Client: The target is an EthD domain-containing protein from Sphingobium sp. SA916: MYVSLAFLKRNPNLTQQEFMDYWINVHAPMCRRILQPFGCRRYTATFPVASSAQATEGLGLDAVVQLAFDTKEQMEEALASPDFGVEERRKSSAHVFDLTAMRDMVGREHDALL

The starting antibody Fv, numbered sequentially along each chain, is: VH: DVQLQESGPGLVKPSQSLSLTCSVTGYSSSKGGGENWIRQFPGNKLEWMGYIFKSGNIHYNPSLKNRVSITRDTSKNQFFLKLNSVTAEDTARYYCTRGHRIFDYWGQGTLVTVSA VL: DIVMTQSQKFMSTSVGDRVSITCKASQNVFSFFAWYQQKPGQSPKLLIYSASNRQTGVPDRFTGSGSGTDFTLTINNMKSEDLADYFCQQGFFLPWTFGAGTKLELK

Backbone model:
């Protein structure tokens, strides 16, 4: 599968719990509908757990968000969409994330359990 | 300057398949968005039937699931509608359109009557 | 499916009037919303996209307003060529859905 990873820090005005709650209950439900026409197979967030002190010390991230697609063309079509520039989504992103700290990567996912 | 033109039989018998062609002329395949089919019933009700995107991604209206297929021939700038097992309730004017979420280019539409 | 409700099927009006056509979505569709005009024997024509943006070539007398669930198309200084059916449409939730239409008629 082809994947897009976003490496995110929360808006400094939010606690970790407020960040997770907003992403799960407000941000993601809207973005899922934006992604639906593009054949997105997975839309997930991975949040650090307390026992991951090394991840906190090494990376300093509050979430990793993954989008997964069957083909590179589907991924590129989704990522290029102006739908993510709608005002409501832009406001939601500014509320939940530190946009100055955001980084991303696109790649191919290999499943090594074969 | 995109132009779309529907073609196909105007009369189809119940239980048969409806097959339509949309021919696209004018501006560039570099433009994003999807190729859609929309129908308008007697009484003016509009129903979106489905799309095919440049990527090959397809989505159908669930009300038509299992009966509808949309395909394309990019070498001829054409895309196609097939609707199986038609009934009188499928009598409508069928439009091909271009757009994503919002439809800015429409064909003239072709009337398809399903009659015994 | 998202139901788009245009509560007025017919509206009587006169040339020069200000006319407002309303549409209500059964759920929040944000600004993924459009208005279409359809004259007899013609295909629908996009008037307004993203709730409030006029499509190229649409006269300034047409304005779209609203967001979320409640939307309005306003025609200022109504002209005889504006007599048509008007449809609302949401583009947020698949399947994309249309209102039943509002027909403008002369008094």
């Amino acid at each position: 599968m082809y994947v897009s990873l976003a490496f995110l820090k929360r808006n400094p005005n939010l606690t970790q719990q407020e960040f997770m709650d907003y992403w799960i209950n407000v941000h993601a439900p809207m973005c899922r509908r934006i992604l639906q026409p593009f054949g997105c197979r997975r839309y997930t967030a991975t949040f650090p757990v307390a026992s991951s002190a090394q991840a906190t010390e090494g990376l300093g991230l509050d979430a990793v968000v993954q989008l997964a697609f069957d083909t590179k063309e589907q991924m590129e079509e989704a990522l290029a969409s102006p739908d993510f520039g709608v005002e409501e989504r832009r406001k939601s992103s500014a509320h939940v994330f530190d946009l100055t700290a955001m980084r991303d990567m696109v790649g191919r996912e290999h499943d090594a359990l074969l | 300057d995109v132009q779309l033109q529907e073609s196909g039989p105007g009369l189809v018998k119940p239980s048969q398949s409806l097959s339509l062609t949309c021919s696209v002329t004018g501006y560039s395949s570099s433009k994003g968005g999807g190729e859609n089919w929309i129908r308008q019933f007697p009484g003016n009700k509009l129903e979106w039937m489905g799309y095919i995107f440049k990527s090959g991604n397809i989505h159908y209206n669930p009300s038509l699931k299992n009966r509808v297929s949309i395909t394309r021939d990019t070498s001829k700038n054409q895309f196609f509608l097939k609707l199986n097992s038609v009934t009188a309730e499928d009598t409508a004017r069928y439009y091909c359109t271009r757009g994503h979420r919002i439809f800015d280019y429409w064909g003239q539409g072709t009337l398809v009557t399903v009659s015994a | 499916d998202i139901v788009m409700t245009q509560s007025q099927k017919f509206m009587s009006t006169s040339v020069g009037d200000r006319v407002s056509i309303t549409c209500k979505a059964s759920q929040n569709v944000f600004s993924f919303f459009a208005w279409y005009q359809q004259k007899p024997g013609q295909s629908p024509k996009l008037l307004i996209y993203s709730a409030s943006n006029r499509q190229t070539g649409v006269p300034d007398r047409f304005t779209g307003s609203g967001s979320g669930t409640d939307f309005t198309l306003t025609i200022n200084n109504m002209k005889s060529e504006d007599l048509a059916d008007y449809f609302c449409q949401q583009g947020f939730f698949l399947p994309w859905t249309f209102g039943a239409g509002t027909k403008l008629e002369l008094k």

Consultant: All structures and binding outcomes here are computed predictions, not measurements.

Client: With H: and L: marking the antibody's heavy and light chains, and target residues unprefixed, the first round is H:R101->I with L:S31->H. Does it retain, exceed or fall short of the starting binding?

Consultant: H:R101 forms a salt bridge with D83, hydrogen-bonds to the I34 backbone and rests against P37, while L:S31 grazes E88. Predicted binding falls far short. No reliable bound arrangement emerges. Losing arginine's charge and hydrogen bond is a plausible cause, though the two replacements cannot be separated.

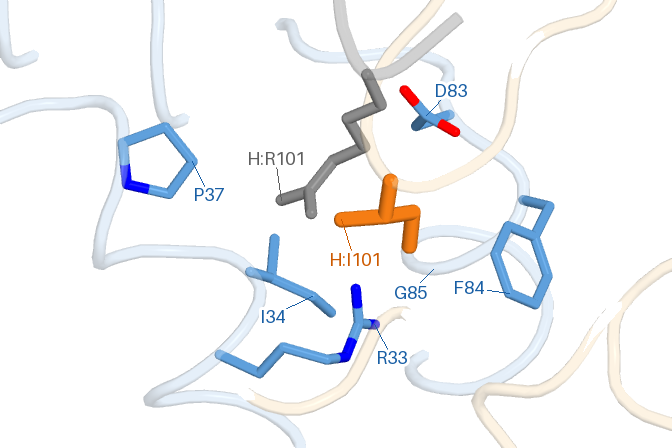
H:R101->I near I34, P37 and D83, with the old side chain gray, the new one orange and target residues blue. Throughout, dashed lines are the polar contacts of just the one model drawn; the text goes by what most predictions agree on, which may be fewer bonds.

Client: How would you characterise the impact of H:Y51->N on the bound state?

Consultant: H:Y51, in CDR-H2, lies against P37 and hydrogen-bonds to its backbone. The modelled bound state is greatly destabilised, with no clear placement for the antibody. Asparagine can form hydrogen bonds, but probably lacks the reach and the broad ring that suit tyrosine to this proline.

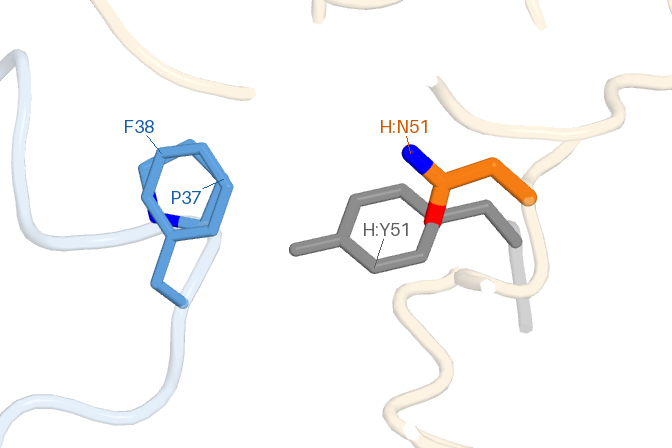
H:Y51->N beside target residues P37 and F38.

Client: H:F53->M, H:S55->R and L:F92->I together: good idea or bad for binding?

Consultant: H:F53 touches P37, F38 and E77. H:S55 sits against E73 and Q74 and hydrogen-bonds to E77, and L:F92 leans on R33. Bad idea; predicted binding drops steeply. The new contacts are uncertain. Removing two rings and crowding serine's small site could each contribute.

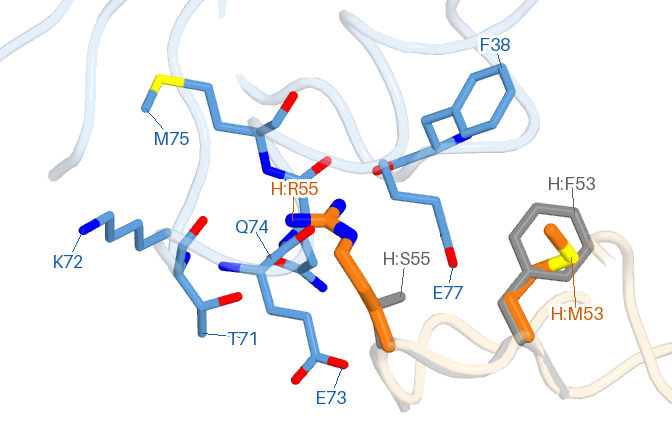
H:S55->R and H:F53->M overlaid on the earlier pose, near F38, E73, Q74 and E77.

Client: Does H:S55->R paired with H:H59->D match the binding of the parent sequence?

Consultant: H:S55 holds E77 through both backbone and side chain, whereas H:H59 only brushes Q36. The variant is predicted to fall far short, and it finds no convincing pose. Arginine might seem suited to the nearby glutamates, but both rounds containing it fare badly. That suggests fit matters more than charge here, although neither isolates it.

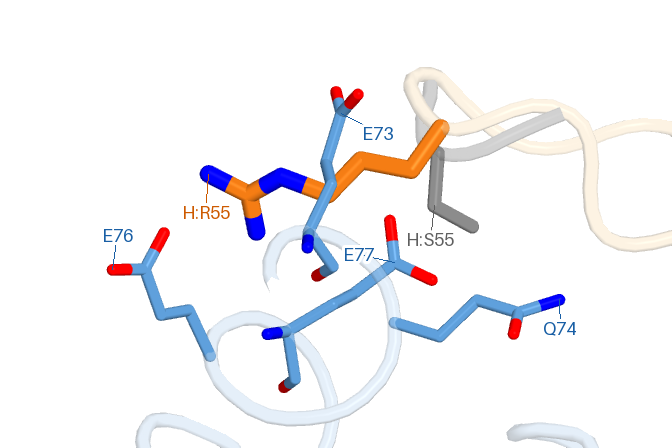
H:S55->R overlaid on the earlier pose, near E73, Q74 and E77.

Client: What do H:Y51->H, H:R101->L and L:F32->Y do to the bound state?

Consultant: H:Y51 and H:R101 bond to the target backbone at P37 and I34 respectively. The arginine also pairs with D83, and L:F32 touches D83 and V86. The computed complex is strongly destabilised, leaving its geometry unresolved. Leucine cannot replace the salt bridge, which may explain part of the loss.

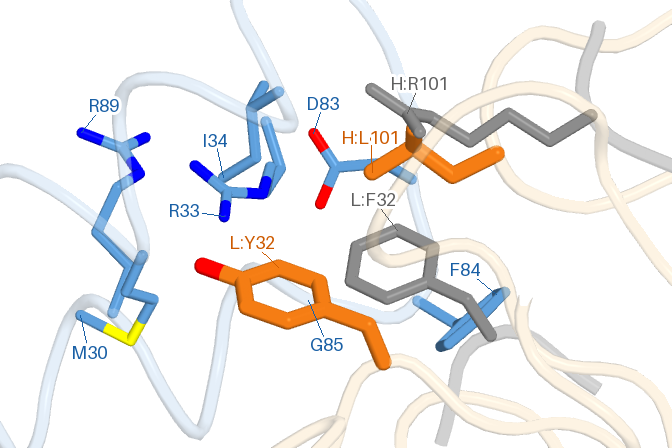
H:R101->L and L:F32->Y near R33, I34 and D83.

Client: Is H:G32->F a good or bad idea?

Consultant: This CDR-H1 glycine has no lasting contact with the target. Good idea; predicted affinity rises. The new ring reaches F38, E77, S81 and P82, apparently covering unused surface. Elsewhere, H:R101 gains a hydrogen bond to the R33 backbone and L:S31 bonds to E88, while H:F53 loses touch with P37. The replacement joins the parent sequence.

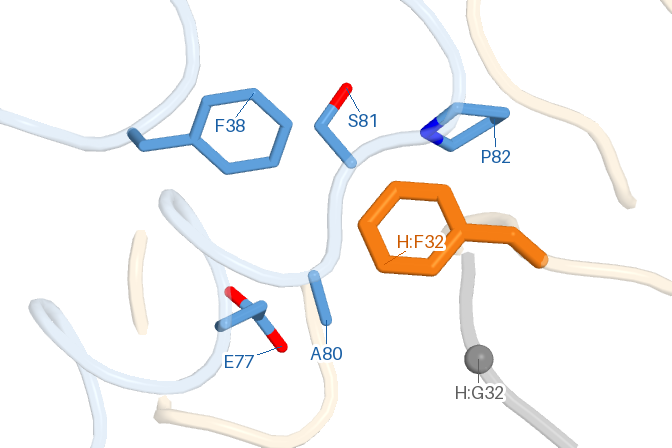
H:G32->F among F38, E77, S81 and P82.

Client: Does H:H59->R retain, exceed or fall short of that new parent's binding?

Consultant: In this parent, H:H59 hydrogen-bonds to the Q36 backbone and touches P37. Expected binding falls far short. With no dependable pose, the cause is uncertain, but a long, charged side chain may fit poorly beside these residues.

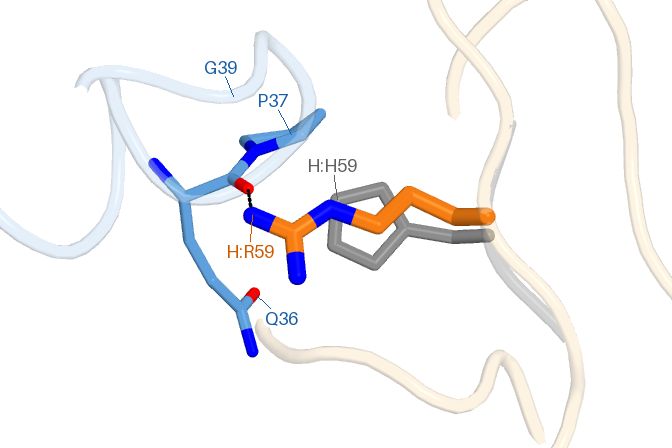
H:H59->R near Q36, P37 and G39.

Client: How does the bound state respond to H:H100->N with H:R101->N?

Consultant: Both CDR-H3 residues engage D83, histidine by a hydrogen bond and arginine by a salt bridge. H:H100 also contacts P37 and F38, and H:R101 bonds to the backbone of R33 and I34. The predicted bound state is severely destabilised, and no settled arrangement appears. Polarity alone seems insufficient, since asparagine offers neither the ring nor the long, positive side chain.

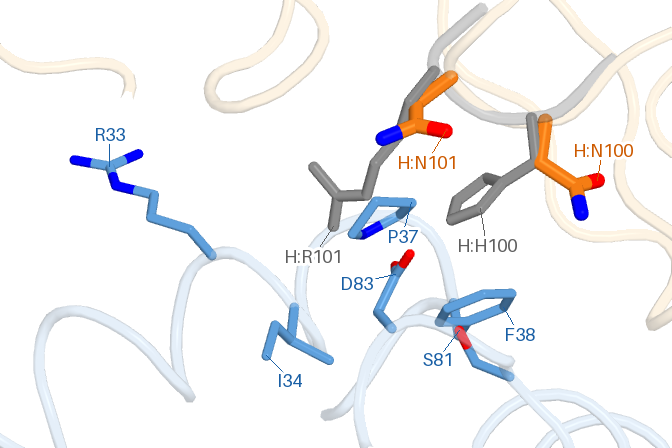
H:H100->N and H:R101->N overlaid on the earlier pose, near I34, P37, F38 and D83.

Client: H:F53->Y plus H:N57->T: good or bad for binding?

Consultant: In CDR-H2, H:F53 rests on F38 and E77, while H:N57 touches F38 and bonds to the P37 backbone. Good; computed affinity rises. H:Y53 keeps the ring's contacts, and H:T57 stays against F38 but hydrogen-bonds to Q74 instead. That new partner may suit the loop better, though either replacement could be responsible. Both enter the parent sequence.

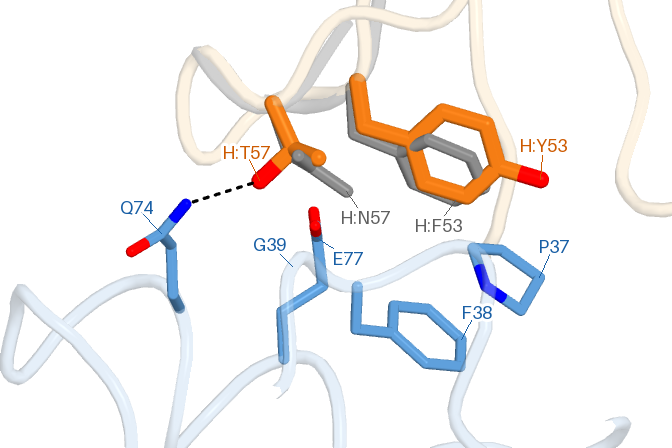
H:N57->T and H:F53->Y near P37, F38, Q74 and E77.

Client: How does a variant with H:Y51->A, H:R101->Y and L:F92->Y compare with the parent sequence?

Consultant: H:Y51 holds P37, H:R101 links D83 to the backbone of R33 and I34, and L:F92 meets M30 and R33. Predicted binding falls far short, without a trustworthy pose. Stripping polar contacts from two heavy-chain loops at once is a likely cause, so little can be concluded about L:Y92.

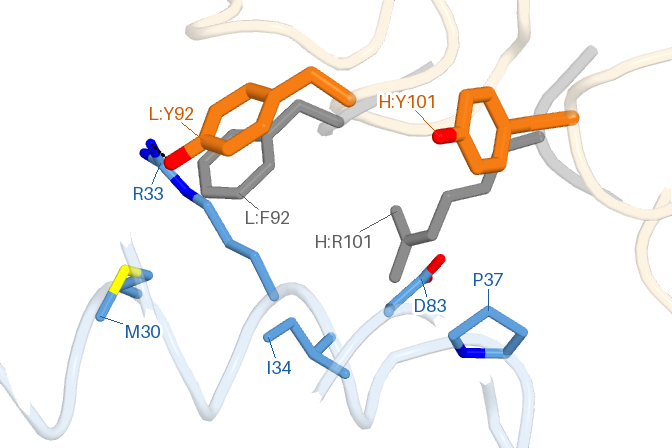
H:R101->Y and L:F92->Y near M30, R33, P37 and D83.

Client: What is the impact of H:F32->D, H:H100->Y and L:S31->D on the complex?

Consultant: H:F32 covers E77, S81 and P82. H:H100 touches P37 and F38 and bonds to D83, and L:S31 bonds to E88. The modelled complex is greatly destabilised, and its contacts cannot be assigned. Each new aspartate would sit near a target glutamate, so repulsion is plausible, and tyrosine may be too large for the histidine's site.

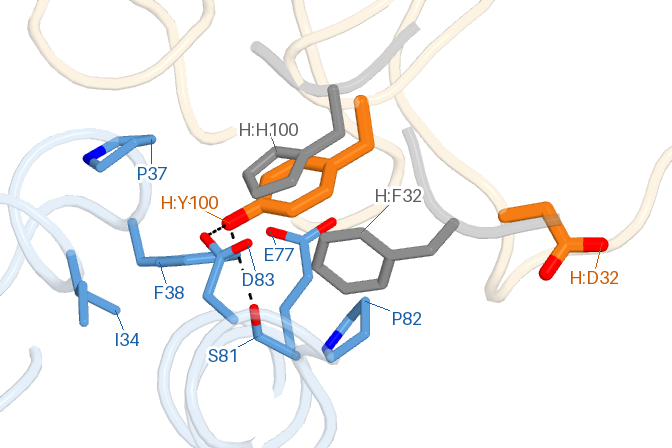
H:H100->Y and H:F32->D near P37, E77, P82 and D83.

Client: And H:F32->Q with L:F32->Y, good idea or bad?

Consultant: The heavy-chain ring lies on E77, S81 and P82, and the light-chain ring on D83 and V86. Bad idea; expected binding drops sharply. H:Q32 keeps only P82, and L:Y32 merely skims I34, D83 and V86. Other antibody residues gain contacts with Q36 and P37 but lose some with F38, E77 and M30. Looser packing at either replaced position could account for the drop.

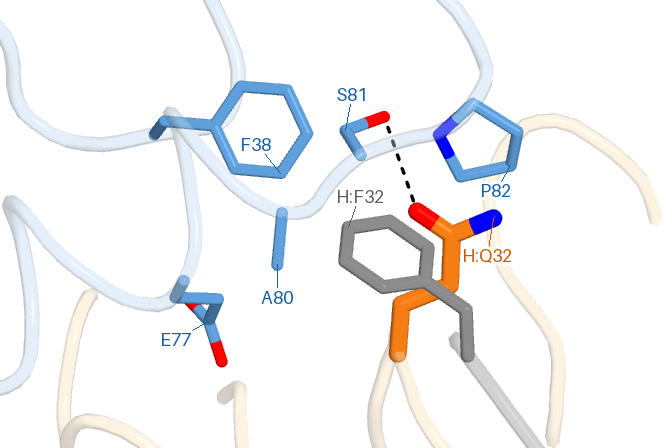
H:F32->Q near E77, S81 and P82.

Client: Does L:F30->Y retain, exceed or fall short of the parent's binding?

Consultant: L:F30, in CDR-L1, lies against M30 and E88. The variant retains about the same predicted binding. Tyrosine touches the same residues, and its hydroxyl appears to add little. The parent sequence keeps phenylalanine.

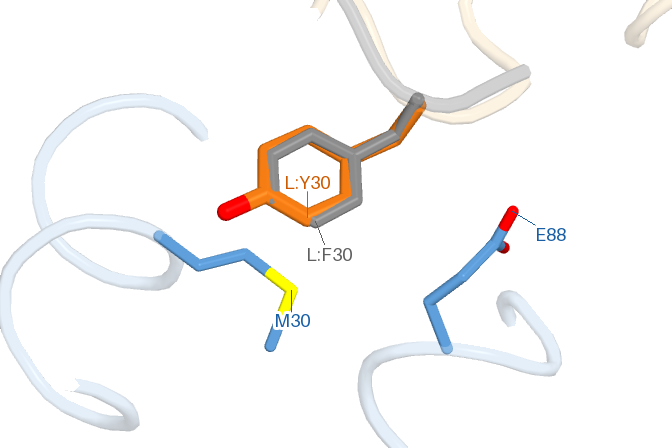
L:F30->Y beside M30 and E88.

Client: How would you characterise the bound state with H:K54->R, H:H59->W and L:L94->T?

Consultant: H:K54 bonds to E77 through its own backbone, H:H59 touches P37, and L:L94 rests on Q36. The prediction is a heavily destabilised state with no well-defined pose. Tryptophan may crowd H:59, as arginine might have, but the other replacements could also contribute.

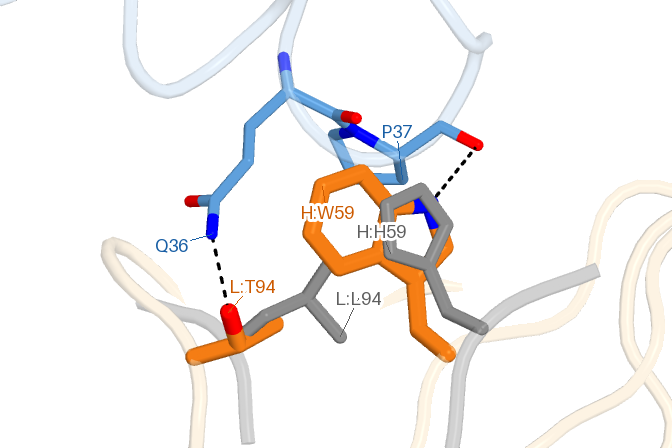
H:H59->W and L:L94->T beside Q36 and P37.

Client: H:Y51->S, H:H100->S and L:F92->L: good for binding, or bad?

Consultant: H:Y51 and H:H100 both press on P37, bonding to its backbone and to D83 respectively, while L:F92 spans M30 and R33. Bad; modelled binding drops a long way. H:S51 makes no steady contact, H:S100 only grazes D83, and L:L92 keeps just R33. H:R101 also loses its bond to R33. New P37 contacts from H:Y53 and H:H59 apparently cannot make up for the missing rings.

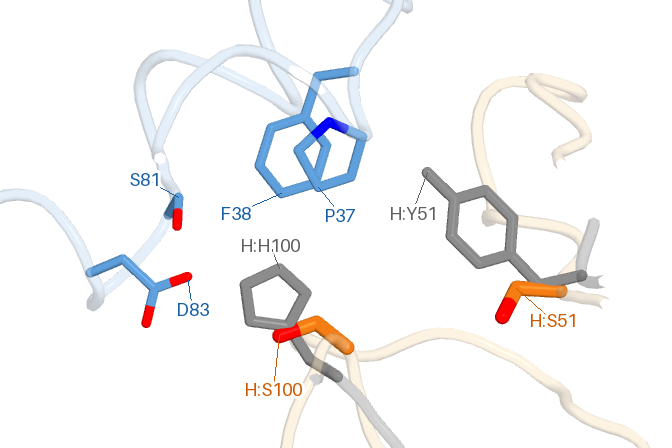
H:H100->S and H:Y51->S near P37, F38 and D83.

Client: Where do H:H59->N, L:F30->I and L:F93->Y leave binding relative to the parent sequence?

Consultant: H:H59 touches P37, L:F30 meets M30 and E88, and L:F93 lies along R33. Predicted binding exceeds the parent's. H:N59 only brushes Q36 and P37, L:I30 keeps E88 but not M30, and L:Y93 stays on R33. These contacts do not explain the gain, and no single replacement can take the credit. All three are kept.

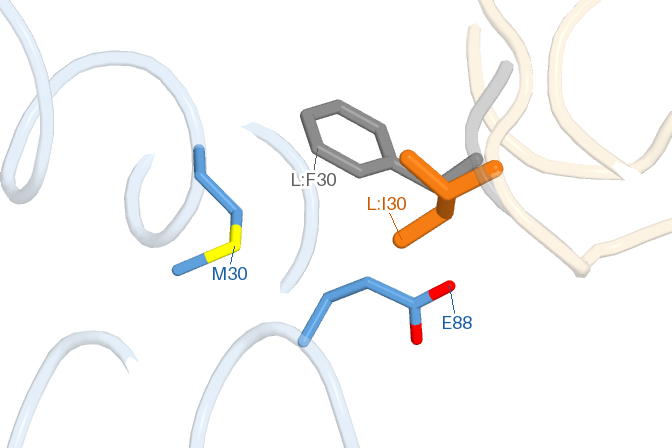
L:F30->I beside M30 and E88.

Client: Which design comes out best overall?

Consultant: The one carrying H:G32->F, H:F53->Y, H:N57->T, H:H59->N, L:F30->I and L:F93->Y. It is predicted to bind far better than the start, with a confidently modelled interface: VH: DVQLQESGPGLVKPSQSLSLTCSVTGYSSSKFGGENWIRQFPGNKLEWMGYIYKSGTINYNPSLKNRVSITRDTSKNQFFLKLNSVTAEDTARYYCTRGHRIFDYWGQGTLVTVSA VL: DIVMTQSQKFMSTSVGDRVSITCKASQNVISFFAWYQQKPGQSPKLLIYSASNRQTGVPDRFTGSGSGTDFTLTINNMKSEDLADYFCQQGFYLPWTFGAGTKLELK

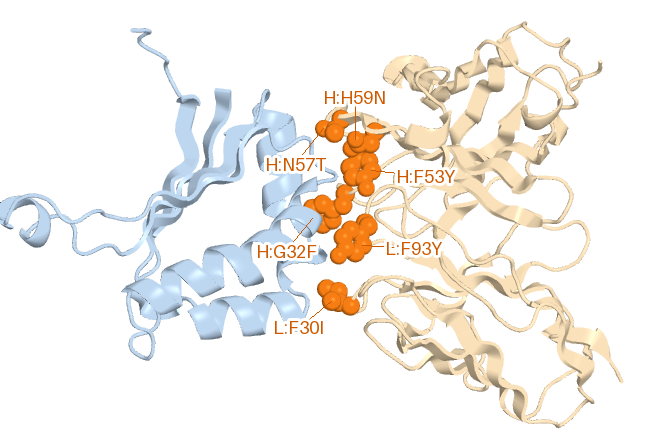
The final complex, with the target pale blue, the antibody pale orange and side chains that differ from the start as orange spheres.

Client: So what does this target want from a binder?

Consultant: The predictions favor rings around P37 and F38, supported by well-placed polar bonds. That means tyrosine at H:51, an aromatic residue at H:53 and histidine at H:100, with arginine at H:101 linking D83 to the backbone of R33 and I34. Phenylalanine at H:32 extends the interface over S81 and P82. The evidence is most direct for H:51 and H:32, where single replacements change the outcome; the rest relies on contacts and combined replacements.

Around that centre, the favored design has small hydroxyl side chains at H:55 and H:57 for E77 and Q74. Its light chain sets phenylalanine at L:32 against D83 and V86, rings at L:92 and L:93 against R33, and leucine at L:94 against Q36. L:30 appears more tolerant.

The predictions argue against shrinking the central rings, removing the charge at H:101, putting bulky side chains at H:55 or H:59, and placing acidic residues opposite E77 and E88.